# Fitting a three-helix minibinder to a ThsB TIR-like domain

The target is the TIR-like domain of the Thoeris protein ThsB, part of a bacterial defense system against phages. The binder is a 66-residue minibinder made of three helices. Changes are tried in turn, each on the best design so far.

Target sequence: MAKRRIFISFDHDDTAQANGFMGLRNIIDNFDFYNHKLDHRINSTDIEYVKRVIREEYIKSASVTVVLIGNKTAQSPWVKWEIEESLRQGKGLLGIRLKGAWGAVPSGIAPDAVGDWQPDKFASWIEWAHKRSMKLRSLS

Starting design: SDEESFAVAEQQAERLKELGLTDLEEDLREAIKEFKETIDEGDKEARMRFFLILKIAMNVLLNYNQ

A model of the two together, with the target as the first chain:
Amino acid sequence: MAKRRIFISFDHDDTAQANGFMGLRNIIDNFDFYNHKLDHRINSTDIEYVKRVIREEYIKSASVTVVLIGNKTAQSPWVKWEIEESLRQGKGLLGIRLKGAWGAVPSGIAPDAVGDWQPDKFASWIEWAHKRSMKLRSLS
Amino acid sequence: SDEESFAVAEQQAERLKELGLTDLEEDLREAIKEFKETIDEGDKEARMRFFLILKIAMNVLLNYNQ
């Protein structure tokens, strides 16, 4: 089965819940694993350099960006930028509503690409989002 | 909260250390230190750098190849 490398996007207020999502990696069986080439110093205090690293290495190497949708996610400039970069790069885009969250879906995520918190479906949703992105690129 | 974010970041730094990903571990621990040292001053750049590096670390750990 093809494995998909993902980039997780979330608002900083949702860091603890994003950590909880990471605990599911052993049951989300389609992750593509990074190699050690991505373990390098981000030797800069320049925030714009760190953002370029995210764009050029982490979003670029992912097949799908997964947006974890909390209460403030739709208003997060960080999440907005990550969605825009993911769309610009032609990546799959999937929204997952965090448990108990009531916030709006960020712009840029198609309504049919958003799911509620259902861990045993995340792998199939990630694969769907990837295949959709491939189909959209082939039509352009 | 900032307190919860520091706890998550410390946990990720330990995970990076255990996996031998020491370059990213050092970046994350430096970002934690700088944010903690400047938190009373409200240094928005140190705060943003912390969260971006933490997000990188979490994405590496999520996808790590053993």
């Amino acid at each position: 089965m093809a494995k998909r490398r993902i980039f997780i996007s979330f608002d900083h207020d949702d860091t603890a819940q994003a950590n909880g999502f990471m605990g599911l990696r052993n049951i989300i069986d389609n992750f593509d694993f990074y190699n050690h080439k991505l373990d390098h110093r981000i030797n800069s205090t320049d925030i714009e350099y760190v953002k370029r690293v995210i764009r050029e290495e982490y979003i670029k190497s992912a097949s799908v960006t997964v947006v974890l949708i909390g209460n403030k996610t739709a208003q997060s400039p960080w999440v907005k930028w990550e969605i825009e970069e993911s769309l610009r790069q032609g990546k799959g885009l999937l929204g997952i509503r965090l448990k108990g969250a009531w916030g709006a879906v960020p712009s840029g995520i198609a309504p049919d690409a958003v799911g509620d918190w259902q861990p045993d479906k995340f792998a199939s949703w990630i694969e769907w989002a990837h295949k959709r992105s491939m189909k959209l690129r082939s039509l352009s | 909260s900032d307190e919860e974010s520091f706890a998550v970041a410390e946990q990720q730094a330990e995970r990076l250390k255990e996996l031998g990903l020491t370059d990213l571990e050092e970046d994350l621990r430096e970002a934690i230190k700088e944010f903690k040292e400047t938190i009373d001053e409200g240094d928005k750049e140190a705060r943003m750098r912390f969260f971006l590096i933490l997000k990188i670390a979490m994405n590496v750990l999520l996808n790590y190849n053993q």

Helix 3 does most of the work in the starting pose. Its L52, L62 and neighbors lie against a greasy patch that includes the target's I6, I8, M22 and W78, while K55 pairs with the target's E82. Helix 2 brings acids, among them D27, to the target's R41. Helix 1 touches the target's T15 and N19, and the C-terminal tail, N63 to N65, runs beside the target's R5 and F33 to H36.

Structures and effects alike come from a prediction model's scoring of the interface; no experiment has confirmed any of them.

## D23->Y + N63->W

Q: Is the D23->Y + N63->W mutant worse at binding than the running best, here the starting design?

A: No, the two are predicted to be comparable, so the starting design stays the running best. D23 sits on helix 2 near the target's D39, an acid facing an acid. Y23 removes that clash of charge and keeps its neighbors D39, H40 and R41. In the tail, W63 keeps N63's hydrogen bond to the backbone of the target's I6 and reaches F31, L38 and Y58, but the backbone pairing with Y34 goes. Gains and losses may simply offset.

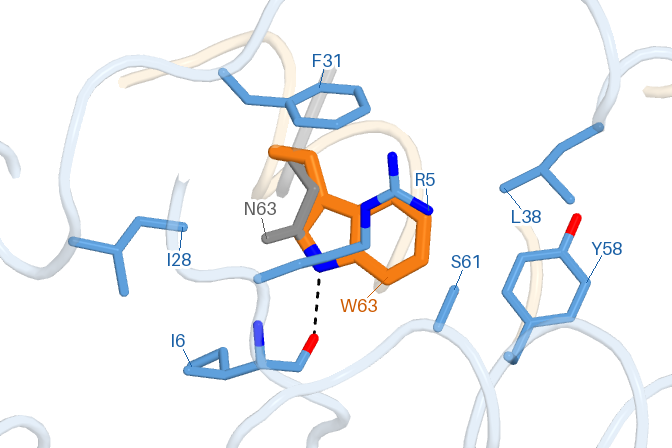
Close-up of N63->W, with the old side chain gray, the new one orange and target residues including R5, I6, F31, L38 and Y58 blue. In every panel, a dashed line is a polar contact in that particular model; the discussion ignores those that don't recur across predictions.

## G20->D + L21->I

Q: Good or bad for binding: G20->D + L21->I?

A: Bad, and by a large margin in the prediction; neither change is kept. Both residues sit in the loop before helix 2, where L21 rests on the target's D39 and G20 only grazes it. The model finds no placement of this mutant it trusts, so new contacts can't be read. One plausible problem is D20, which puts another negative charge near D39.

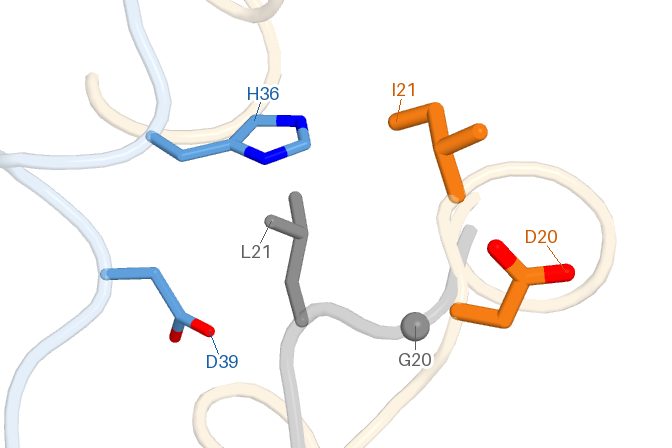
Close-up of L21->I and G20->D, laid onto the earlier design's pose, with the target's H36 and D39.

## E34->Y + Y64->I

Q: What's the effect of E34->Y + Y64->I on binding to the target?

A: Negative, by prediction, and the starting design remains the running best. Position 34, on helix 2, has no lasting contact with the target before or after. Y64, in the tail, loses more: its backbone hydrogen bond to the target's R25 and its packing against H36 both vanish, and I64 merely brushes F33. That points toward the loss of the tyrosine, though the pair was never separated.

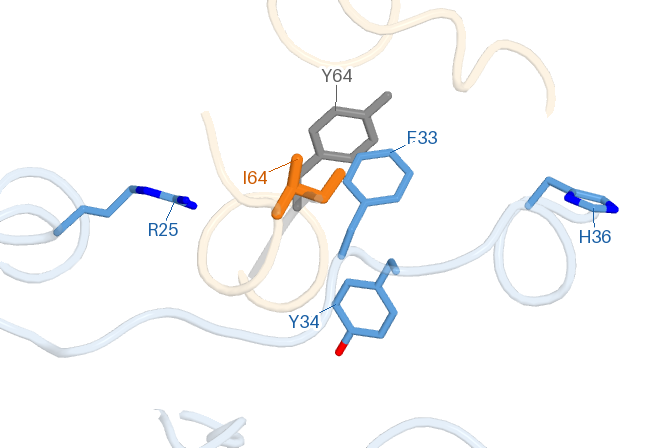
Close-up of Y64->I, with the target's R25, F33, Y34 and H36.

## L62->E + Y64->E

Q: Thinking about L62->E + Y64->E for the binder. Worth it?

A: Probably not; binding is predicted to fall steeply, and the mutant is dropped. L62, near the end of helix 3, nestles among the target's I6, I8, M22 and F31. E62 stays by the first three and gains a salt bridge with R25, but loses F31 and the backbone hydrogen bond to R25. E64 trades R25 and H36 for N35. A charged side chain probably pays a price in so greasy a pocket, one the new salt bridge doesn't appear to cover.

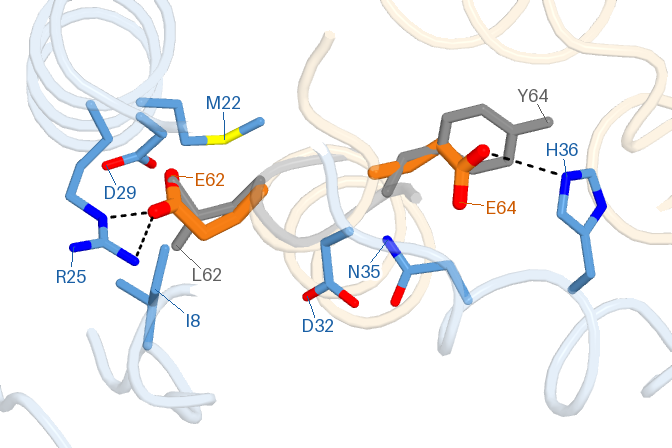
Close-up of L62->E and Y64->E, with target residues including I8, M22, R25, N35 and H36.

## E30->W + N63->L

Q: Does E30->W + N63->L render the binder less effective at binding the target?

A: Yes, less effective, according to the model, so the starting design still leads. On helix 2, E30 gives up its salt bridge with the target's R41, and W30 only skims N43 and S44. In the tail, L63 packs against D32, F33 and Y34 but loses the hydrogen bonds to I6 and Y34. Leucine's side chain can't hydrogen bond, which may explain part of the drop; the share owed to W30 is unknown.

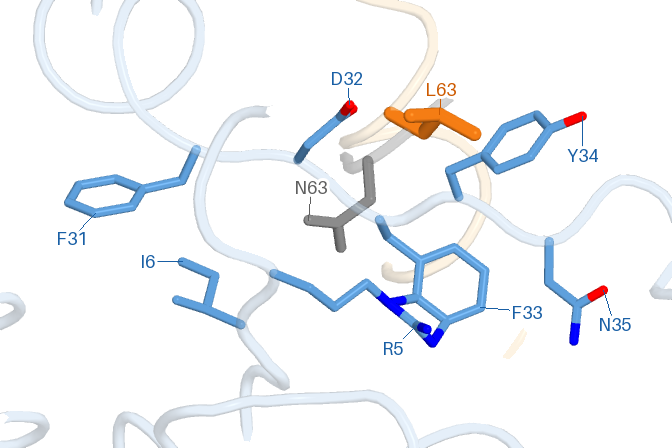
Close-up of N63->L, with target residues including R5, I6, D32, F33 and Y34.

## M48->E

Q: After M48->E, does the binder bind the target more or less avidly?

A: More avidly, it seems from the prediction, and E48 is carried forward in the new running best. Residue 48 is on helix 3, where methionine packs against the target's I47 and W78. Glutamate keeps both neighbors and adds a hydrogen bond to W78. As this is the only change, the gain belongs to it, and the likely reason is that glutamate can both pack and hydrogen bond here.

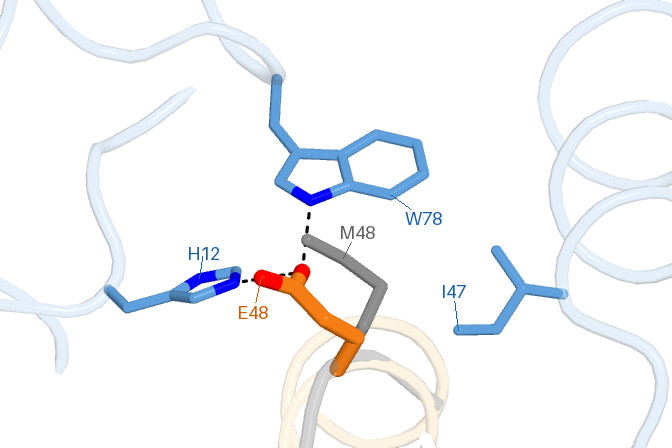
Close-up of M48->E, with the target's H12, I47 and W78.

## F51->N + L62->M

Q: Is the F51->N + L62->M mutant worse at binding than the running best?

A: No, they're predicted to be comparable, and the running best keeps F51 and L62. On helix 3, N51 still packs against the target's H12, as F51 did. M62 holds on to I6, I8, F21, M22 and F31 of the target, along with the backbone hydrogen bond to R25. Methionine is greasy like leucine, which probably helps it fit the same pocket.

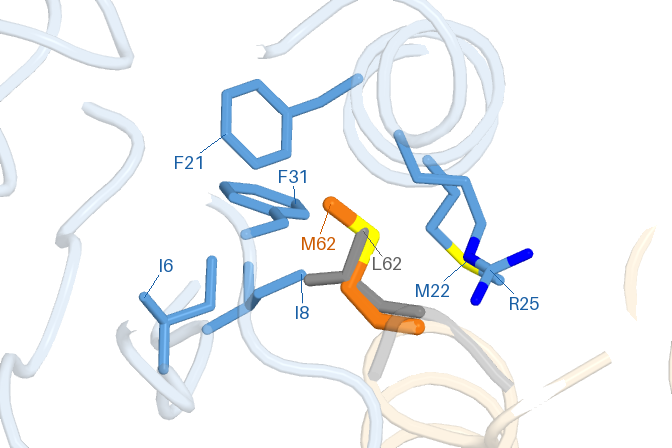
Close-up of L62->M, with the target's I6, I8, F21, M22, R25 and F31.

## T22->R

Q: Good or bad for binding: T22->R?

A: Neither good nor bad, by prediction; T22 stays. This residue begins helix 2 and makes only marginal contact with the target's D39. Arginine's positive charge might be expected to draw it toward that acid, yet R22 comes no closer in the model. With so little contact either way, a flat result is unsurprising.

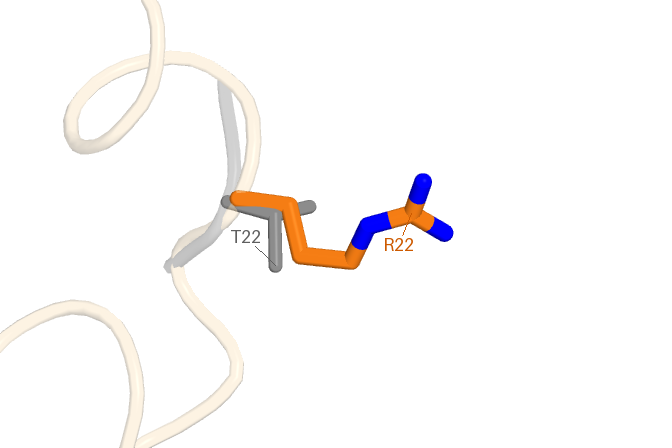
Close-up of T22->R, where no target residue is near enough to be drawn.

## F51->L + Q66->N

Q: What's the effect of F51->L + Q66->N on binding to the target?

A: Negative, the model expects, and neither change is adopted. L51 still packs against the target's H12, and N66, the last residue of the tail, grazes R25 just as Q66 did. Elsewhere the tail loses N63's backbone pairing with Y34 and Y64's hydrogen bond to H36, but other mutants lose these without a predicted penalty. The contacts don't explain this drop.

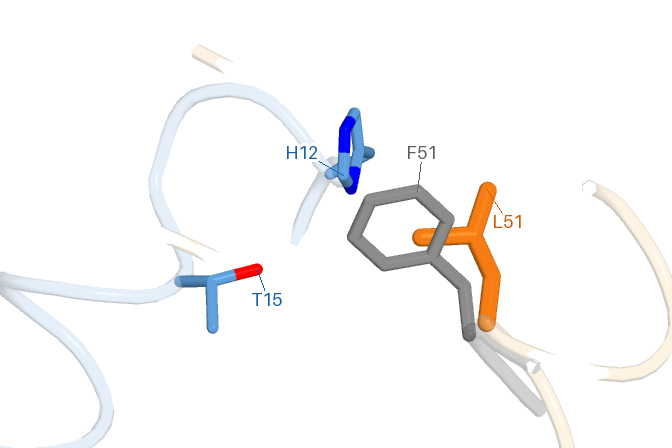
Close-up of F51->L, with the target's H12 and T15.

## L52->I + L62->F

Q: Thinking about L52->I + L62->F for the binder. Worth it?

A: Probably, yes. A gain in binding is predicted, and both changes join E48 in the new running best. I52 keeps L52's neighbors on the target: V50, I54 and W78. F62 keeps I6, I8, F21, M22 and the backbone hydrogen bond to R25, and exchanges F31 for I28 and the side of R25. The larger aromatic side chain may fill the greasy pocket better, though the two changes were not tested apart.

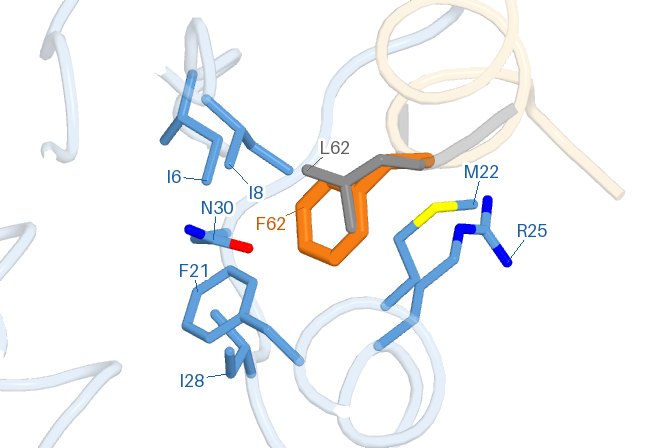
Close-up of L62->F, with target residues including I6, I8, F21, M22, R25 and I28.

## L21->F + L24->F

Q: Does L21->F + L24->F render the binder less effective at binding the target?

A: No, more effective, by prediction; both phenylalanines enter the new running best. L21 touches only the target's D39, whereas F21 spreads over K37, L38 and D39. F24, on helix 2, keeps its backbone hydrogen bond to D39 and its packing on I42. The gain comes even as E30's salt bridge with R41 disappears. A bigger side chain at position 21 covering more of the target is the likeliest reason, but the pair shares the credit.

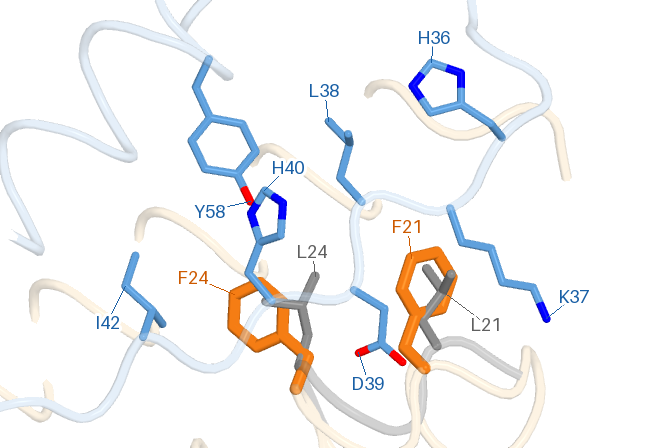
Close-up of L24->F and L21->F, with target residues including K37, L38, D39 and I42.

## F21->Y + I52->L

Q: After F21->Y + I52->L, does the binder bind the target more or less avidly?

A: Much less avidly, it seems from the prediction, so F21 and I52 stay. Y21 keeps the target's K37 and D39 but lets go of L38. L52 gives up H12 for V50 while holding W78, and Y64 in the tail loses its packing on H36 and K37. Tyrosine's added polarity may suit the spot by L38 poorly, though the contacts hardly account for so large a fall.

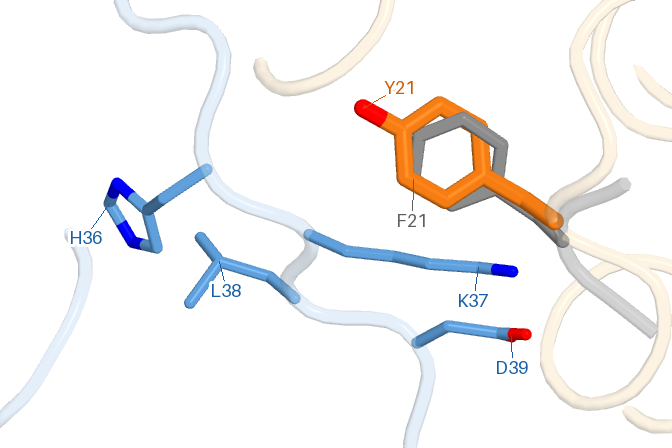
Close-up of F21->Y, with the target's H36, K37, L38 and D39.

## E4->R + F51->D

Q: Is the E4->R + F51->D mutant worse at binding than the running best?

A: Yes, much worse, the model predicts, and both changes are discarded. On helix 1, R4 loses E4's contact with the target's A16. D51 still packs against H12. Other losses lie further off: R47's salt bridge with D13, L19's backbone hydrogen bond to K37, and F21's contact with L38. Losing the charge pairing at D13 may contribute, but which change causes the fall is unresolved.

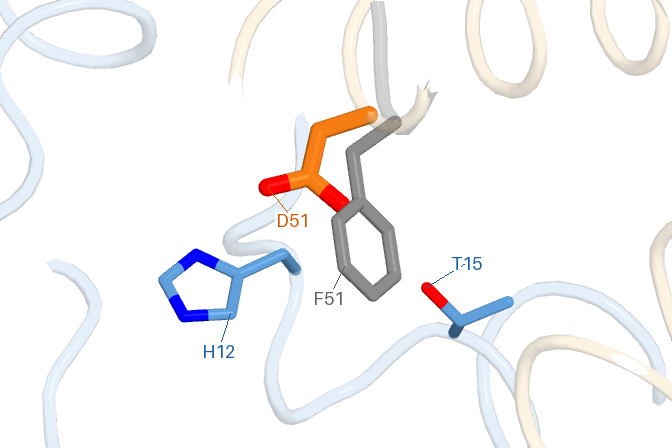
Close-up of F51->D, with the target's H12 and T15.

## Q11->H + D27->A

Q: Good or bad for binding: Q11->H + D27->A?

A: Bad, and severely so in the prediction; the running best is unchanged. Q11, on helix 1, had only a faint touch on the target's N19, which H11 loses. D27, on helix 2, had far more: a salt bridge with R41 and hydrogen bonds to the backbone of I42 and N43. A27 keeps only packing on N43. Alanine has neither charge nor hydrogen-bonding side chain, so D27 is the likelier source of the loss.

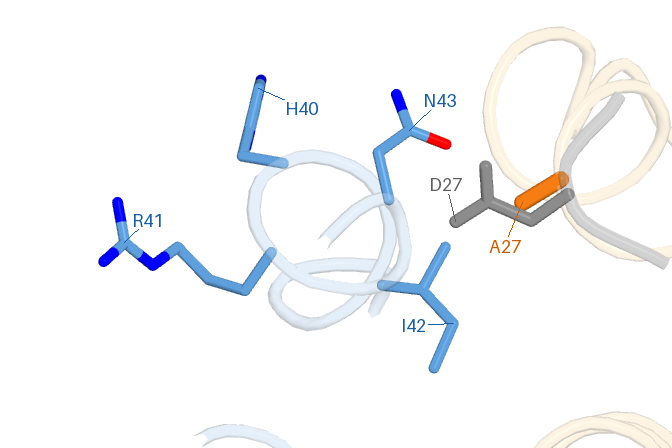
Close-up of D27->A, with the target's H40, R41, I42 and N43.

## L54->T + N59->W

Q: What's the effect of L54->T + N59->W on binding to the target?

A: Negative, and strongly so, by prediction; L54 and N59 remain. Both are on helix 3. L54 packs against the target's T15, while N59 sits by F7 and I8 and hydrogen bonds to I8's backbone. The model has no trustworthy pose for the mutant, so its contacts are unknown. Tryptophan is far bulkier than asparagine and may not fit, but T54 could matter too.

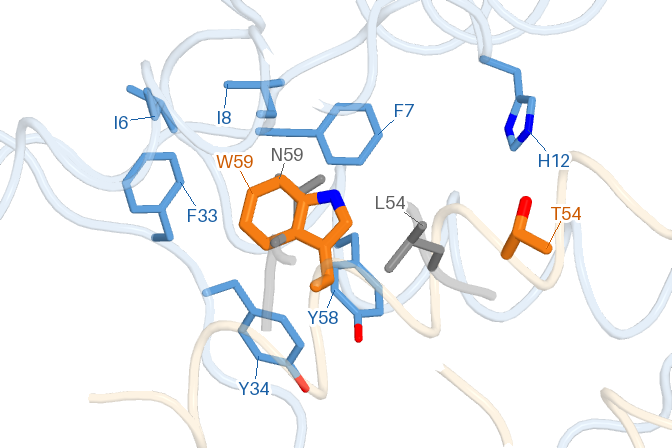
Close-up of N59->W and L54->T, with target residues including F7, I8, H12 and Y34.

## F24->I

Q: Thinking about F24->I for the binder. Worth it?

A: Not for binding; no change is expected, and F24 stays. I24 keeps the backbone hydrogen bond to the target's D39 but packs on D39 instead of I42. E30 regains its salt bridge with R41, while M58 loses T15. Both side chains are greasy, which may be all this position asks for.

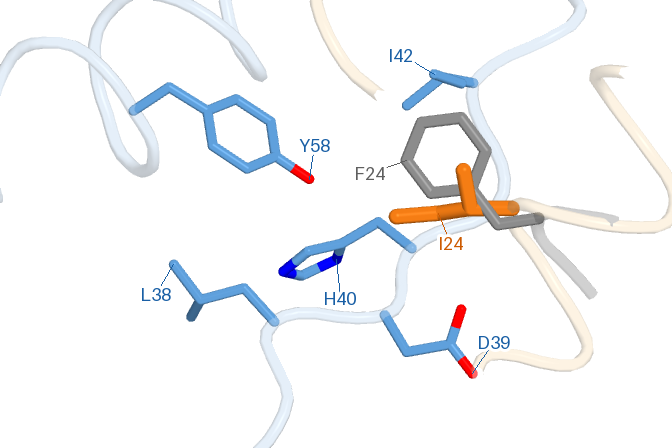
Close-up of F24->I, with target residues including L38, D39, H40 and I42.

## The final design

The overall best is the starting design with L21->F, L24->F, M48->E, L52->I and L62->F. It is predicted to bind far better than the start, in a pose the model holds with confidence.

Final design: SDEESFAVAEQQAERLKELGFTDFEEDLREAIKEFKETIDEGDKEARERFFIILKIAMNVLFNYNQ

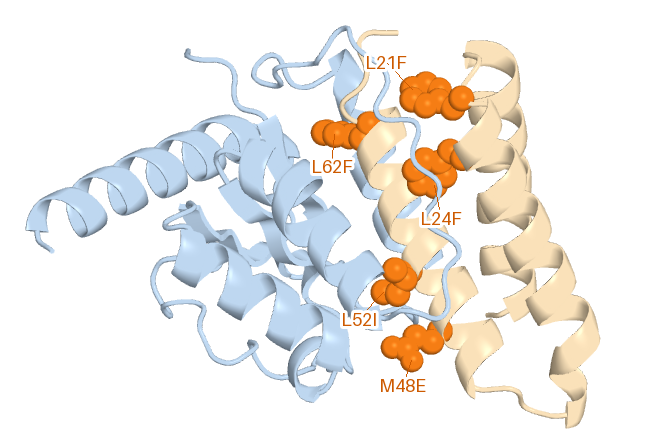
The whole final complex, with the target pale blue, the binder pale orange and the side chains that differ from the start shown as orange spheres.

## What this target wants from a binder

The predictions favor a greasy side chain at position 62, facing the target's I6, I8 and M22. Phenylalanine came with a gain, methionine with no change, and glutamate with a steep fall, each alongside another change. At position 21, phenylalanine over K37, L38 and D39 looks best, again judged only from pairs. Position 24 accepts phenylalanine or isoleucine.

Polar groups matter where they have partners. E48, beside W78, is the clearest single gain. D27 appears valuable opposite R41, and N59 opposite the backbone of I8, though both were tested only in pairs. E30's salt bridge with R41 looks less essential, since the best design lacks it. K55, paired with E82, was never changed.

In the tail, Y64 seems worth keeping. Position 63 tolerated tryptophan, which kept the hydrogen bond to I6, but not clearly leucine, which lost it.

What to avoid, by these predictions, is a charge in the greasy pocket, probably more acid near D39, and the loss of D27's acid. Position 51 stays puzzling: asparagine, leucine and aspartate all keep touching H12, yet their mutants fare differently.